# Substitutions in a nanobody against a nuclear transport factor 2 family protein

Target, a nuclear transport factor 2 family protein from Bacillales (possibly a single domain of it): MENITDSFHWSIIGKKSIQGKEKFVENLKQMKNSKVTELNIRNIITHGNTGSVNGTIILGNKKSYAFCDVYNFTSASKKSKIKELTSYVIEIS

Starting nanobody: DVQLVESGGGLVQAGGSLRLSCAASGFTFSSYAMYWGRQAPGKGREWVSGIDDDGSIKAYASSVKGRFTISRDNAKNTLYLQMNNLKPEDTALYYCVKGGGGFLYLVPGFNHHHYWGQGTQVTVSS

In silico complex, binder last:
Amino acid sequence: MENITDSFHWSIIGKKSIQGKEKFVENLKQMKNSKVTELNIRNIITHGNTGSVNGTIILGNKKSYAFCDVYNFTSASKKSKIKELTSYVIEIS
Amino acid sequence: DVQLVESGGGLVQAGGSLRLSCAASGFTFSSYAMYWGRQAPGKGREWVSGIDDDGSIKAYASSVKGRFTISRDNAKNTLYLQMNNLKPEDTALYYCVKGGGGFLYLVPGFNHHHYWGQGTQVTVSS
Repeated sequence: MENITDSFHWSIIGKKSIQGKEKFVENLKQMKNSKVTELNIRNIITHGNTGSVNGTIILGNKKSYAFCDVYNFTSASKKSKIKELTSYVIEIS
Repeated sequence: DVQLVESGGGLVQAGGSLRLSCAASGFTFSSYAMYWGRQAPGKGREWVSGIDDDGSIKAYASSVKGRFTISRDNAKNTLYLQMNNLKPEDTALYYCVKGGGGFLYLVPGFNHHHYWGQGTQVTVSS
């Protein structure tokens, strides 16, 4: 994961908080193994060192989640890395 | 040295189809999520579609869902975008983007942190 910082922090609001690149990668692998089948992106908004994406995630068991992710970057440059991710996830089915 | 070379653009009538290709080199293609973006005249860059490293998860902007299909051939290091039922508003320079890892949902890195191709022009006439 070359586009995130070594000290990367992931907050899943109301659920858990994950510190560091290695634990982040482990959690992404687990999410992929939980049979996400579809990702629908509604909006992508960027301004300066901040970005946000919202949309829906659909699992193989037909459960679906609305999400909003807020990203903080080290800079606005092409070589910037993501230093922080804040996720708001709500089951909708 | 990451290189991304798009092809397959052209002029097409509304309702028509085009298939875009992106040839990738300089990195392990099969280890990375890939994206298509576009930029229309007078507008900012727009994310169009994404696909994870093994192709198992695909994502689409709402404006193209149901009309565009992303795919990849990891043996050929090539990303594709099948565009059907094209509309004049699809007119844009289309470019592929290398993700920062194998998982699709690092989408905002798309706008701040990337290796971009030079693009291929798609023009849809009414």

The nanobody's CDR3 lay against the target's helical Leu28, its strand residues Val53, Tyr71 and Phe73, and Glu2 near its N-terminus. CDR2 aspartates paired with target Lys32, while CDR2 and the framework met the target stretch from Val36 to Ile44.

All structures and effects described here are computed predictions, unverified by experiment. Numbering is sequential along each chain rather than by an antibody scheme. Each mutant was built on the current lead, initially the starting nanobody.

## Ser56Leu + Ala59Ile + Phe103Tyr

The Ser56Leu + Ala59Ile + Phe103Tyr change was predicted to hurt binding. Previously, Ser56 had grazed target Lys32, Ala59 had rested on target Leu39, and Phe103 had lain against target Leu28, Lys29 and Lys32. The mutant could not be placed reliably, so its contacts offered no explanation.

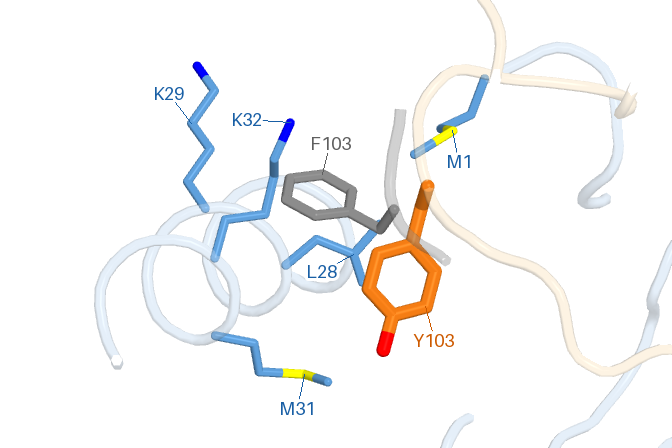
Phe103Tyr near target Leu28, Lys29 and Lys32, with the old side chain gray, the new one orange and target residues blue. Dashes in these pictures mark polar contacts in a single prediction; the discussion ignores those that don't recur across predictions.

## Gly100Met + Val107Ile + Asn111Arg

The computed outcome of Gly100Met + Val107Ile + Asn111Arg was essentially no change. Position 100 traded a backbone hydrogen bond with target Glu2 for contact with Asn3. Ile107 met target Tyr71 more fully than valine had, while Arg111 only skimmed the surface.

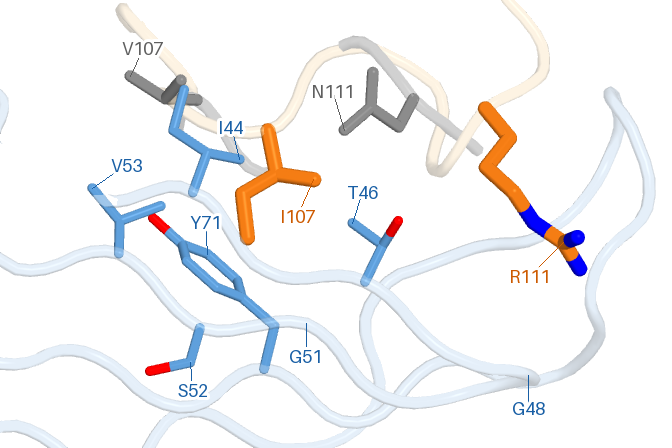
Val107Ile and Asn111Arg with target Ile44, Thr46, Val53 and Tyr71.

## Gly100Trp + Leu104Ile

The binder with Gly100Trp + Leu104Ile was predicted to match the current lead. Tryptophan reached target Asn3, Phe73 and Ile82, and Ile104 drew closer to target Leu39. The added packing may merely have offset the lost backbone bond to target Glu2.

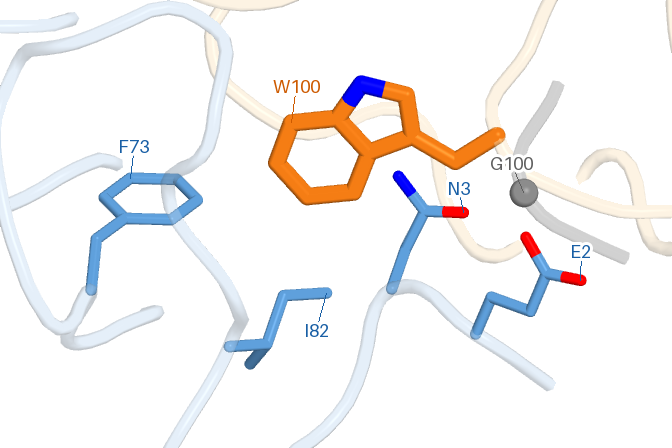
Gly100Trp with target Glu2, Asn3, Phe73 and Ile82.

## Asp54Glu + Phe103Ile

With Asp54Glu + Phe103Ile installed, the nanobody was expected to bind about equally well. Glu54 touched target Lys32 without the former salt bridge, and Ile103 kept only target Leu28. Neither lost interaction appeared essential at this stage.

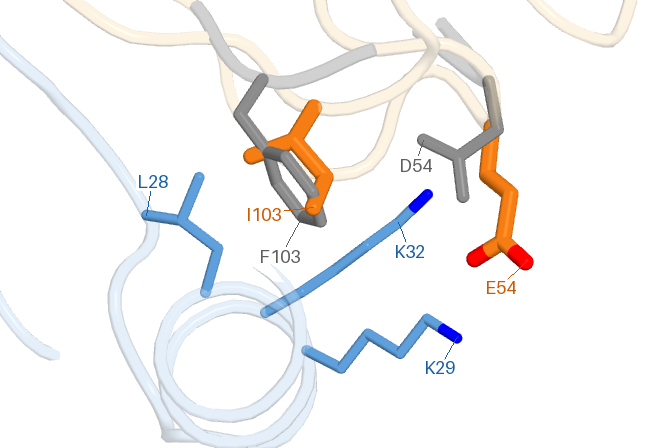
Phe103Ile and Asp54Glu with target Leu28, Lys29 and Lys32.

## Tyr32His + Phe103Met + Leu106Trp

Tyr32His + Phe103Met + Leu106Trp gave a comparable predicted binder. Flexible, nonpolar methionine preserved phenylalanine's helix contacts, and the Trp106 backbone bonded to target Tyr71. However, position 32 lost its hydrogen bond to target Glu2, and His112 left target Phe73.

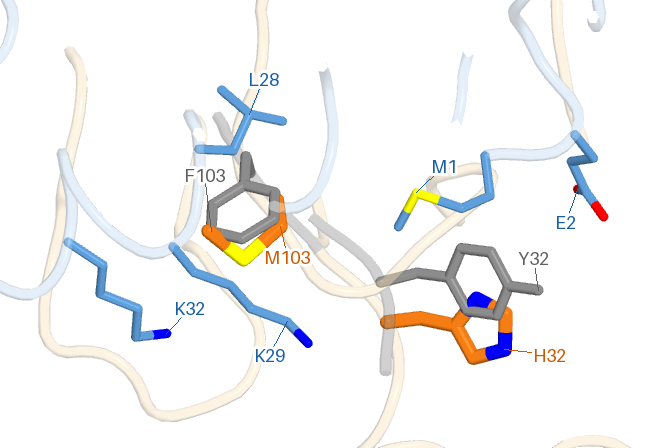
Phe103Met and Tyr32His with target Glu2, Leu28, Lys29 and Lys32.

## Tyr105Arg + Pro108Gly

Adding Tyr105Arg + Pro108Gly was predicted to make binding much tighter. Tyr105 had rested on target Leu28; arginine instead lay against target Ile57 and Phe67 and formed a salt bridge with Asp69. Its long stem and charged tip suited an acid among hydrophobic neighbors.

Gly108 exchanged proline's packing on target Val53 and Tyr71 for a backbone hydrogen bond to Tyr71, perhaps because the loop was freer. The pair, whose contributions were not separated, became the current lead.

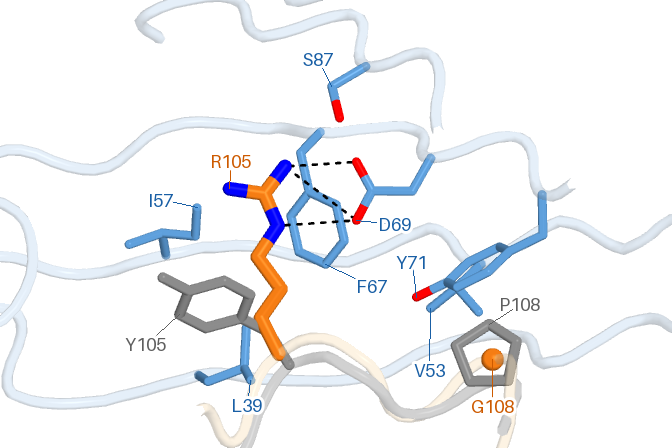
Tyr105Arg and Pro108Gly with target Val53, Ile57, Phe67, Asp69 and Tyr71.

## Gly100Arg + Arg105Gly

The Gly100Arg + Arg105Gly change hurt predicted binding severely. Arg100 gained hydrogen bonds to target Ser80, but Gly105 had no side chain to pair with target Asp69. The nanobody shifted, and Leu104 moved from target Leu39 to Phe24 and Ile82, suggesting that Arg105 had helped anchor the loop.

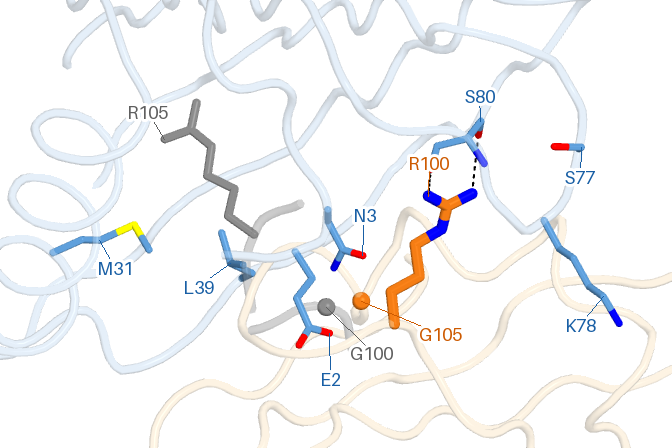
Gly100Arg and Arg105Gly with target Asn3, Leu39 and Ser80.

## Gly99Ser + Arg105Pro + Gly108Asp

The modelled outcome of Gly99Ser + Arg105Pro + Gly108Asp was a loss of affinity. None of the new residues held a stable contact. The salt bridge to target Asp69 and position 108's bond to target Tyr71 disappeared, plausibly explaining another shift in the nanobody's position.

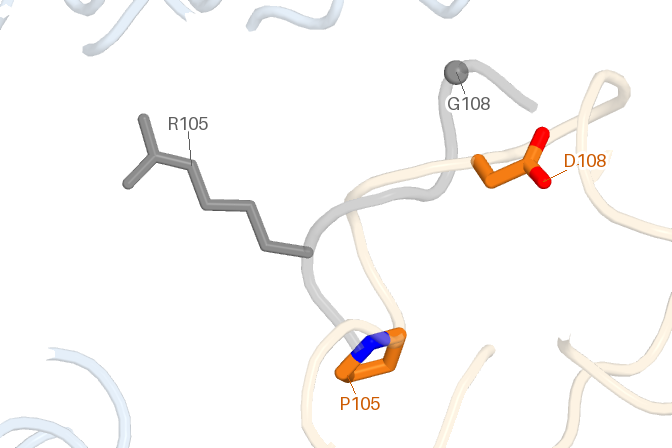
Arg105Pro and Gly108Asp, with the old binder overlaid on the new pose and no target residue near enough to draw.

## Asp52Gln + Ile57Thr + Val107Ile

The binder with Asp52Gln + Ile57Thr + Val107Ile was predicted to far outbind the current lead, and replaced it. Thr57 kept isoleucine's contact with target Val36 and added a hydrogen bond to its backbone, as a small hydroxyl-bearing residue can. Ile107 stayed on target Ile41 and gained a backbone bond to target Tyr71, while Phe103 reached target Trp10.

Positions 52 and 54 both lost salt bridges to target Lys32, suggesting these were expendable. Val107Ile had also appeared in a neutral mutant, so credit belonged to the combination.

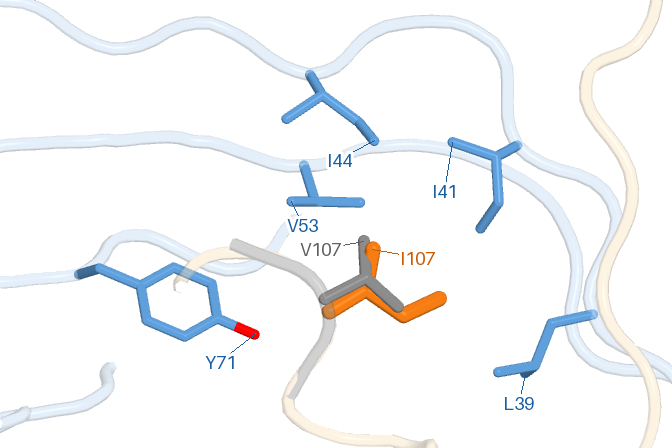
Val107Ile with target Ile41, Ile44, Val53 and Tyr71.

## Arg105Phe + His114Asp

With Arg105Phe + His114Asp installed, the nanobody was expected to be far inferior, and no dependable pose emerged. His114 had only brushed target Lys78. The likelier cause was phenylalanine's inability to replace the salt bridge to target Asp69.

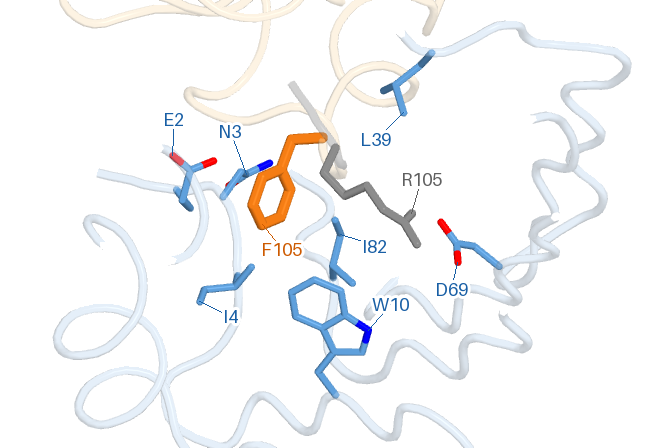
Arg105Phe overlaid on the earlier design's pose, with target Trp10, Leu39 and Asp69.

## Gly101Pro + Arg105Tyr

Gly101Pro + Arg105Tyr gave a much weaker predicted binder. Pro101 met target Met1. The restored tyrosine touched target Met31 and bonded through its backbone to target Tyr71, but the Asp69 salt bridge was gone. Nanobody Lys58 also lost its backbone bonds to target Thr37 and Leu39, so the disturbance reached beyond CDR3.

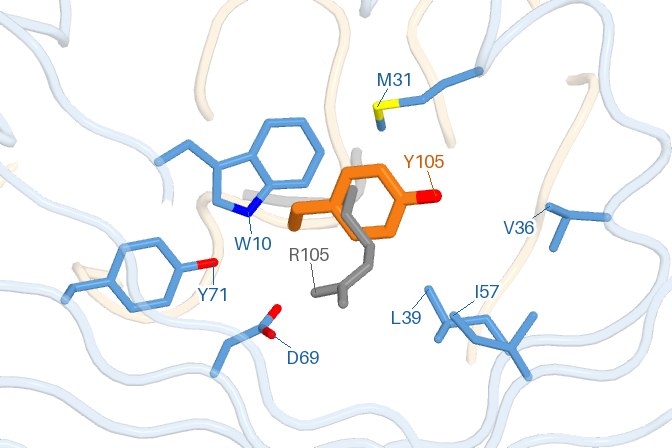
Arg105Tyr with target Met31, Asp69 and Tyr71.

## Ser56Asn + Gly100Asp + Phe103Ile

Adding Ser56Asn + Gly100Asp + Phe103Ile was predicted to make binding much weaker. Asn56 remained peripheral, and Asp100 hydrogen-bonded to target Asn3. Phe103 had contacted target Trp10, Phe24, Leu28, Met31 and Lys32; isoleucine kept only Lys32. The pose shifted and Arg105 lost its salt bridge. Phe103Ile had been tolerated earlier, so either the ring now mattered more or the accompanying substitutions were responsible.

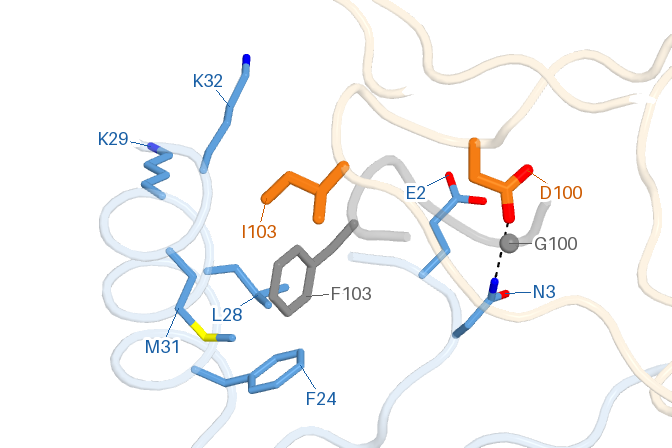
Phe103Ile and Gly100Asp with target Asn3, Phe24, Leu28, Met31 and Lys32.

## Gly102Lys + Phe103Met

The Gly102Lys + Phe103Met change was predicted to hurt binding greatly. Both positions kept their backbone bonds to target Glu2, but methionine missed target Trp10 and Phe24. Nanobody Lys58 and Tyr60 lost backbone bonds to target Thr37 and Ile41, respectively. The once-tolerated methionine may have underfilled this aromatic site, although Lys102 could have contributed.

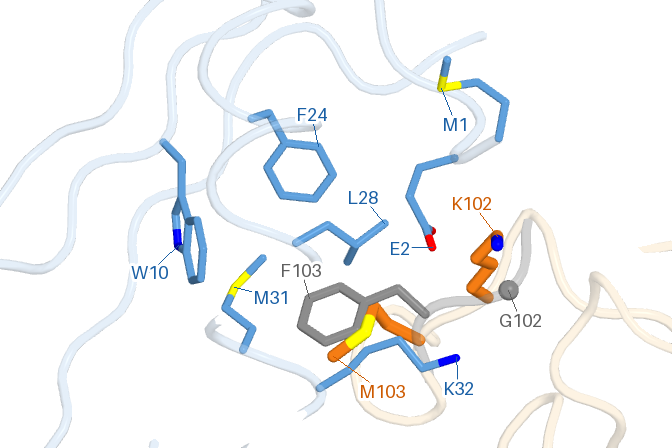
Phe103Met and Gly102Lys with target Glu2, Trp10, Phe24, Leu28 and Met31.

## Gly101Phe + His112Leu

The computed outcome of Gly101Phe + His112Leu was a large loss. Phe101 added packing against target Met1 and Leu28, and leucine preserved histidine's contact with target Phe73. These contacts did not explain the result.

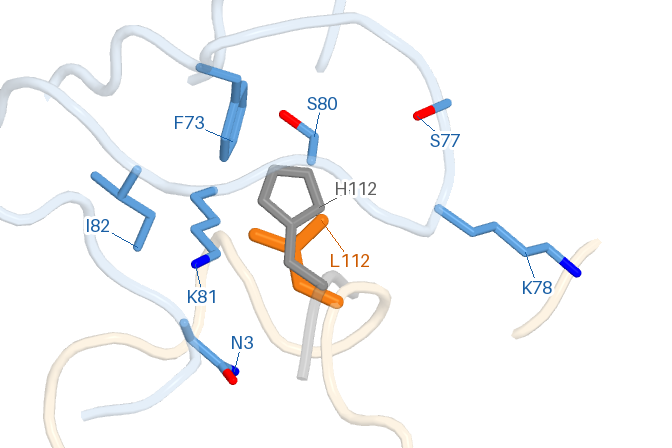
His112Leu, with the old binder overlaid on the new pose, near target Phe73, Lys78 and Ser80.

## His112Arg + His113Leu

The binder with His112Arg + His113Leu was predicted to outbind the current lead, and took its place. Arginine retained target Phe73, lay against Lys78, and hydrogen-bonded to Ser80 and the backbones of Gly48 and Ser77. Its reach and multiple donors suited these target loops. Position 113 remained marginal, making Arg112 the likelier contributor.

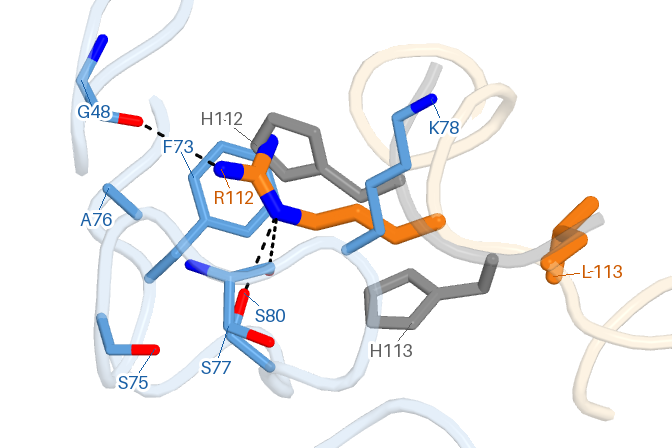
His112Arg and His113Leu with target Gly48, Phe73, Ser77, Lys78 and Ser80.

## Asp54His + Gly101Pro

With Asp54His + Gly101Pro installed, the nanobody was expected to be an inferior binder. Position 54 lost its faint contact with target Lys32. Pro101 met target Met1, but Tyr32 and Gly100 lost their hydrogen bonds to target Glu2, perhaps because proline constrained the loop. Nanobody Arg45 also approached the like-charged target Lys78.

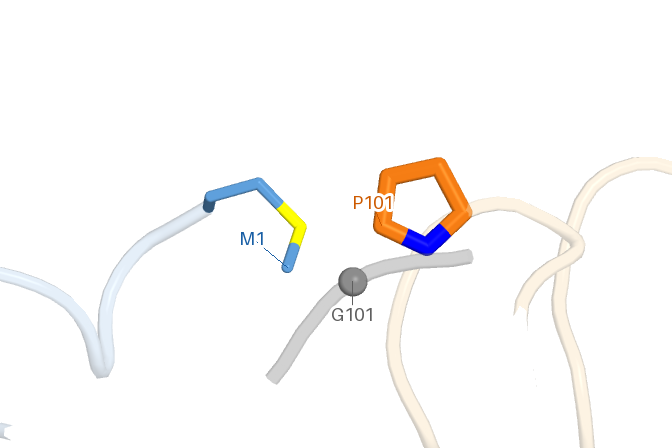
Gly101Pro with target Met1.

## Asp54Asn + Ala59Tyr

Asp54Asn + Ala59Tyr gave a far weaker predicted binder. Position 54 still only grazed target Lys32. Tyr59 extended alanine's contact with target Leu39 to Ile41, but neighboring Tyr60 lost its backbone bonds to both. The bulky ring probably pried the paired strands apart.

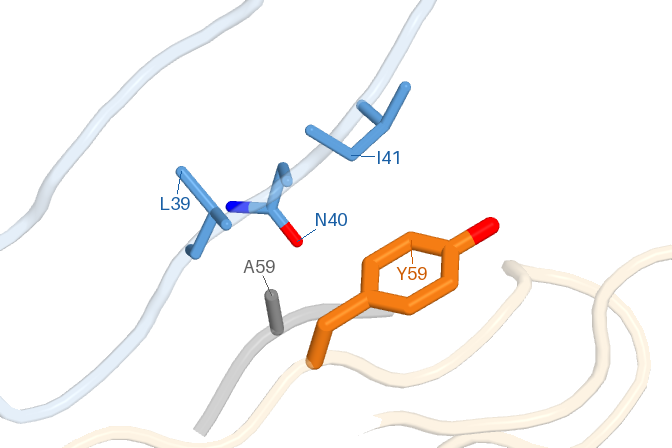
Ala59Tyr with target Leu39, Asn40 and Ile41.

## The final design

The best design carried Asp52Gln + Ile57Thr + Tyr105Arg + Val107Ile + Pro108Gly + His112Arg + His113Leu. It was predicted to bind far better than the starting nanobody, with a confidently modelled interface.

Final nanobody: DVQLVESGGGLVQAGGSLRLSCAASGFTFSSYAMYWGRQAPGKGREWVSGIQDDGSTKAYASSVKGRFTISRDNAKNTLYLQMNNLKPEDTALYYCVKGGGGFLRLIGGFNRLHYWGQGTQVTVSS

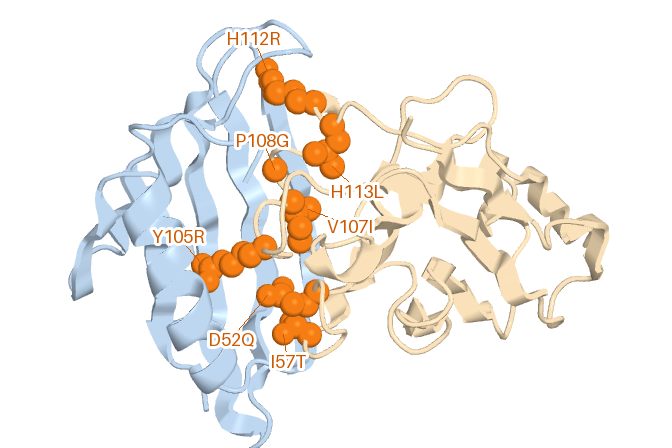
The final complex, with the target pale blue, the binder pale orange and side chains differing from the start as orange spheres.

## What the target wants from a binder

In CDR3, the predictions favored arginine at 105, pairing with target Asp69, and at 112, hydrogen-bonding to the target loops beside Phe73. They favored phenylalanine at 103 against target Trp10, Phe24, Leu28 and Met31, and aliphatic residues at 104, 106 and 107 against target Leu39, Ile82, Ile41 and Ile44. Glycine at 108 accompanied backbone bonding to target Tyr71.

Elsewhere, they favored threonine at 57 and a small residue at 59, with the backbones of 58, 60 and 62 paired along target Thr37 to Ile41. Nanobody Trp47 covered target Ile41 and Ile44, while Tyr32, Lys98 and Gly100 held target Glu2, and Lys65 paired with target Glu38. Of the salt bridges to target Lys32, only that from Asp53 remained.

The predictions disfavored replacing Arg105, enlarging Ala59, substituting Gly101 or Gly102, and giving up Phe103 once it had reached target Trp10. Each of these was tested alongside other substitutions, so the individual assignments remained inferences. Extra side-chain packing was not favored when it came at the cost of the Asp69 salt bridge or the backbone pairing.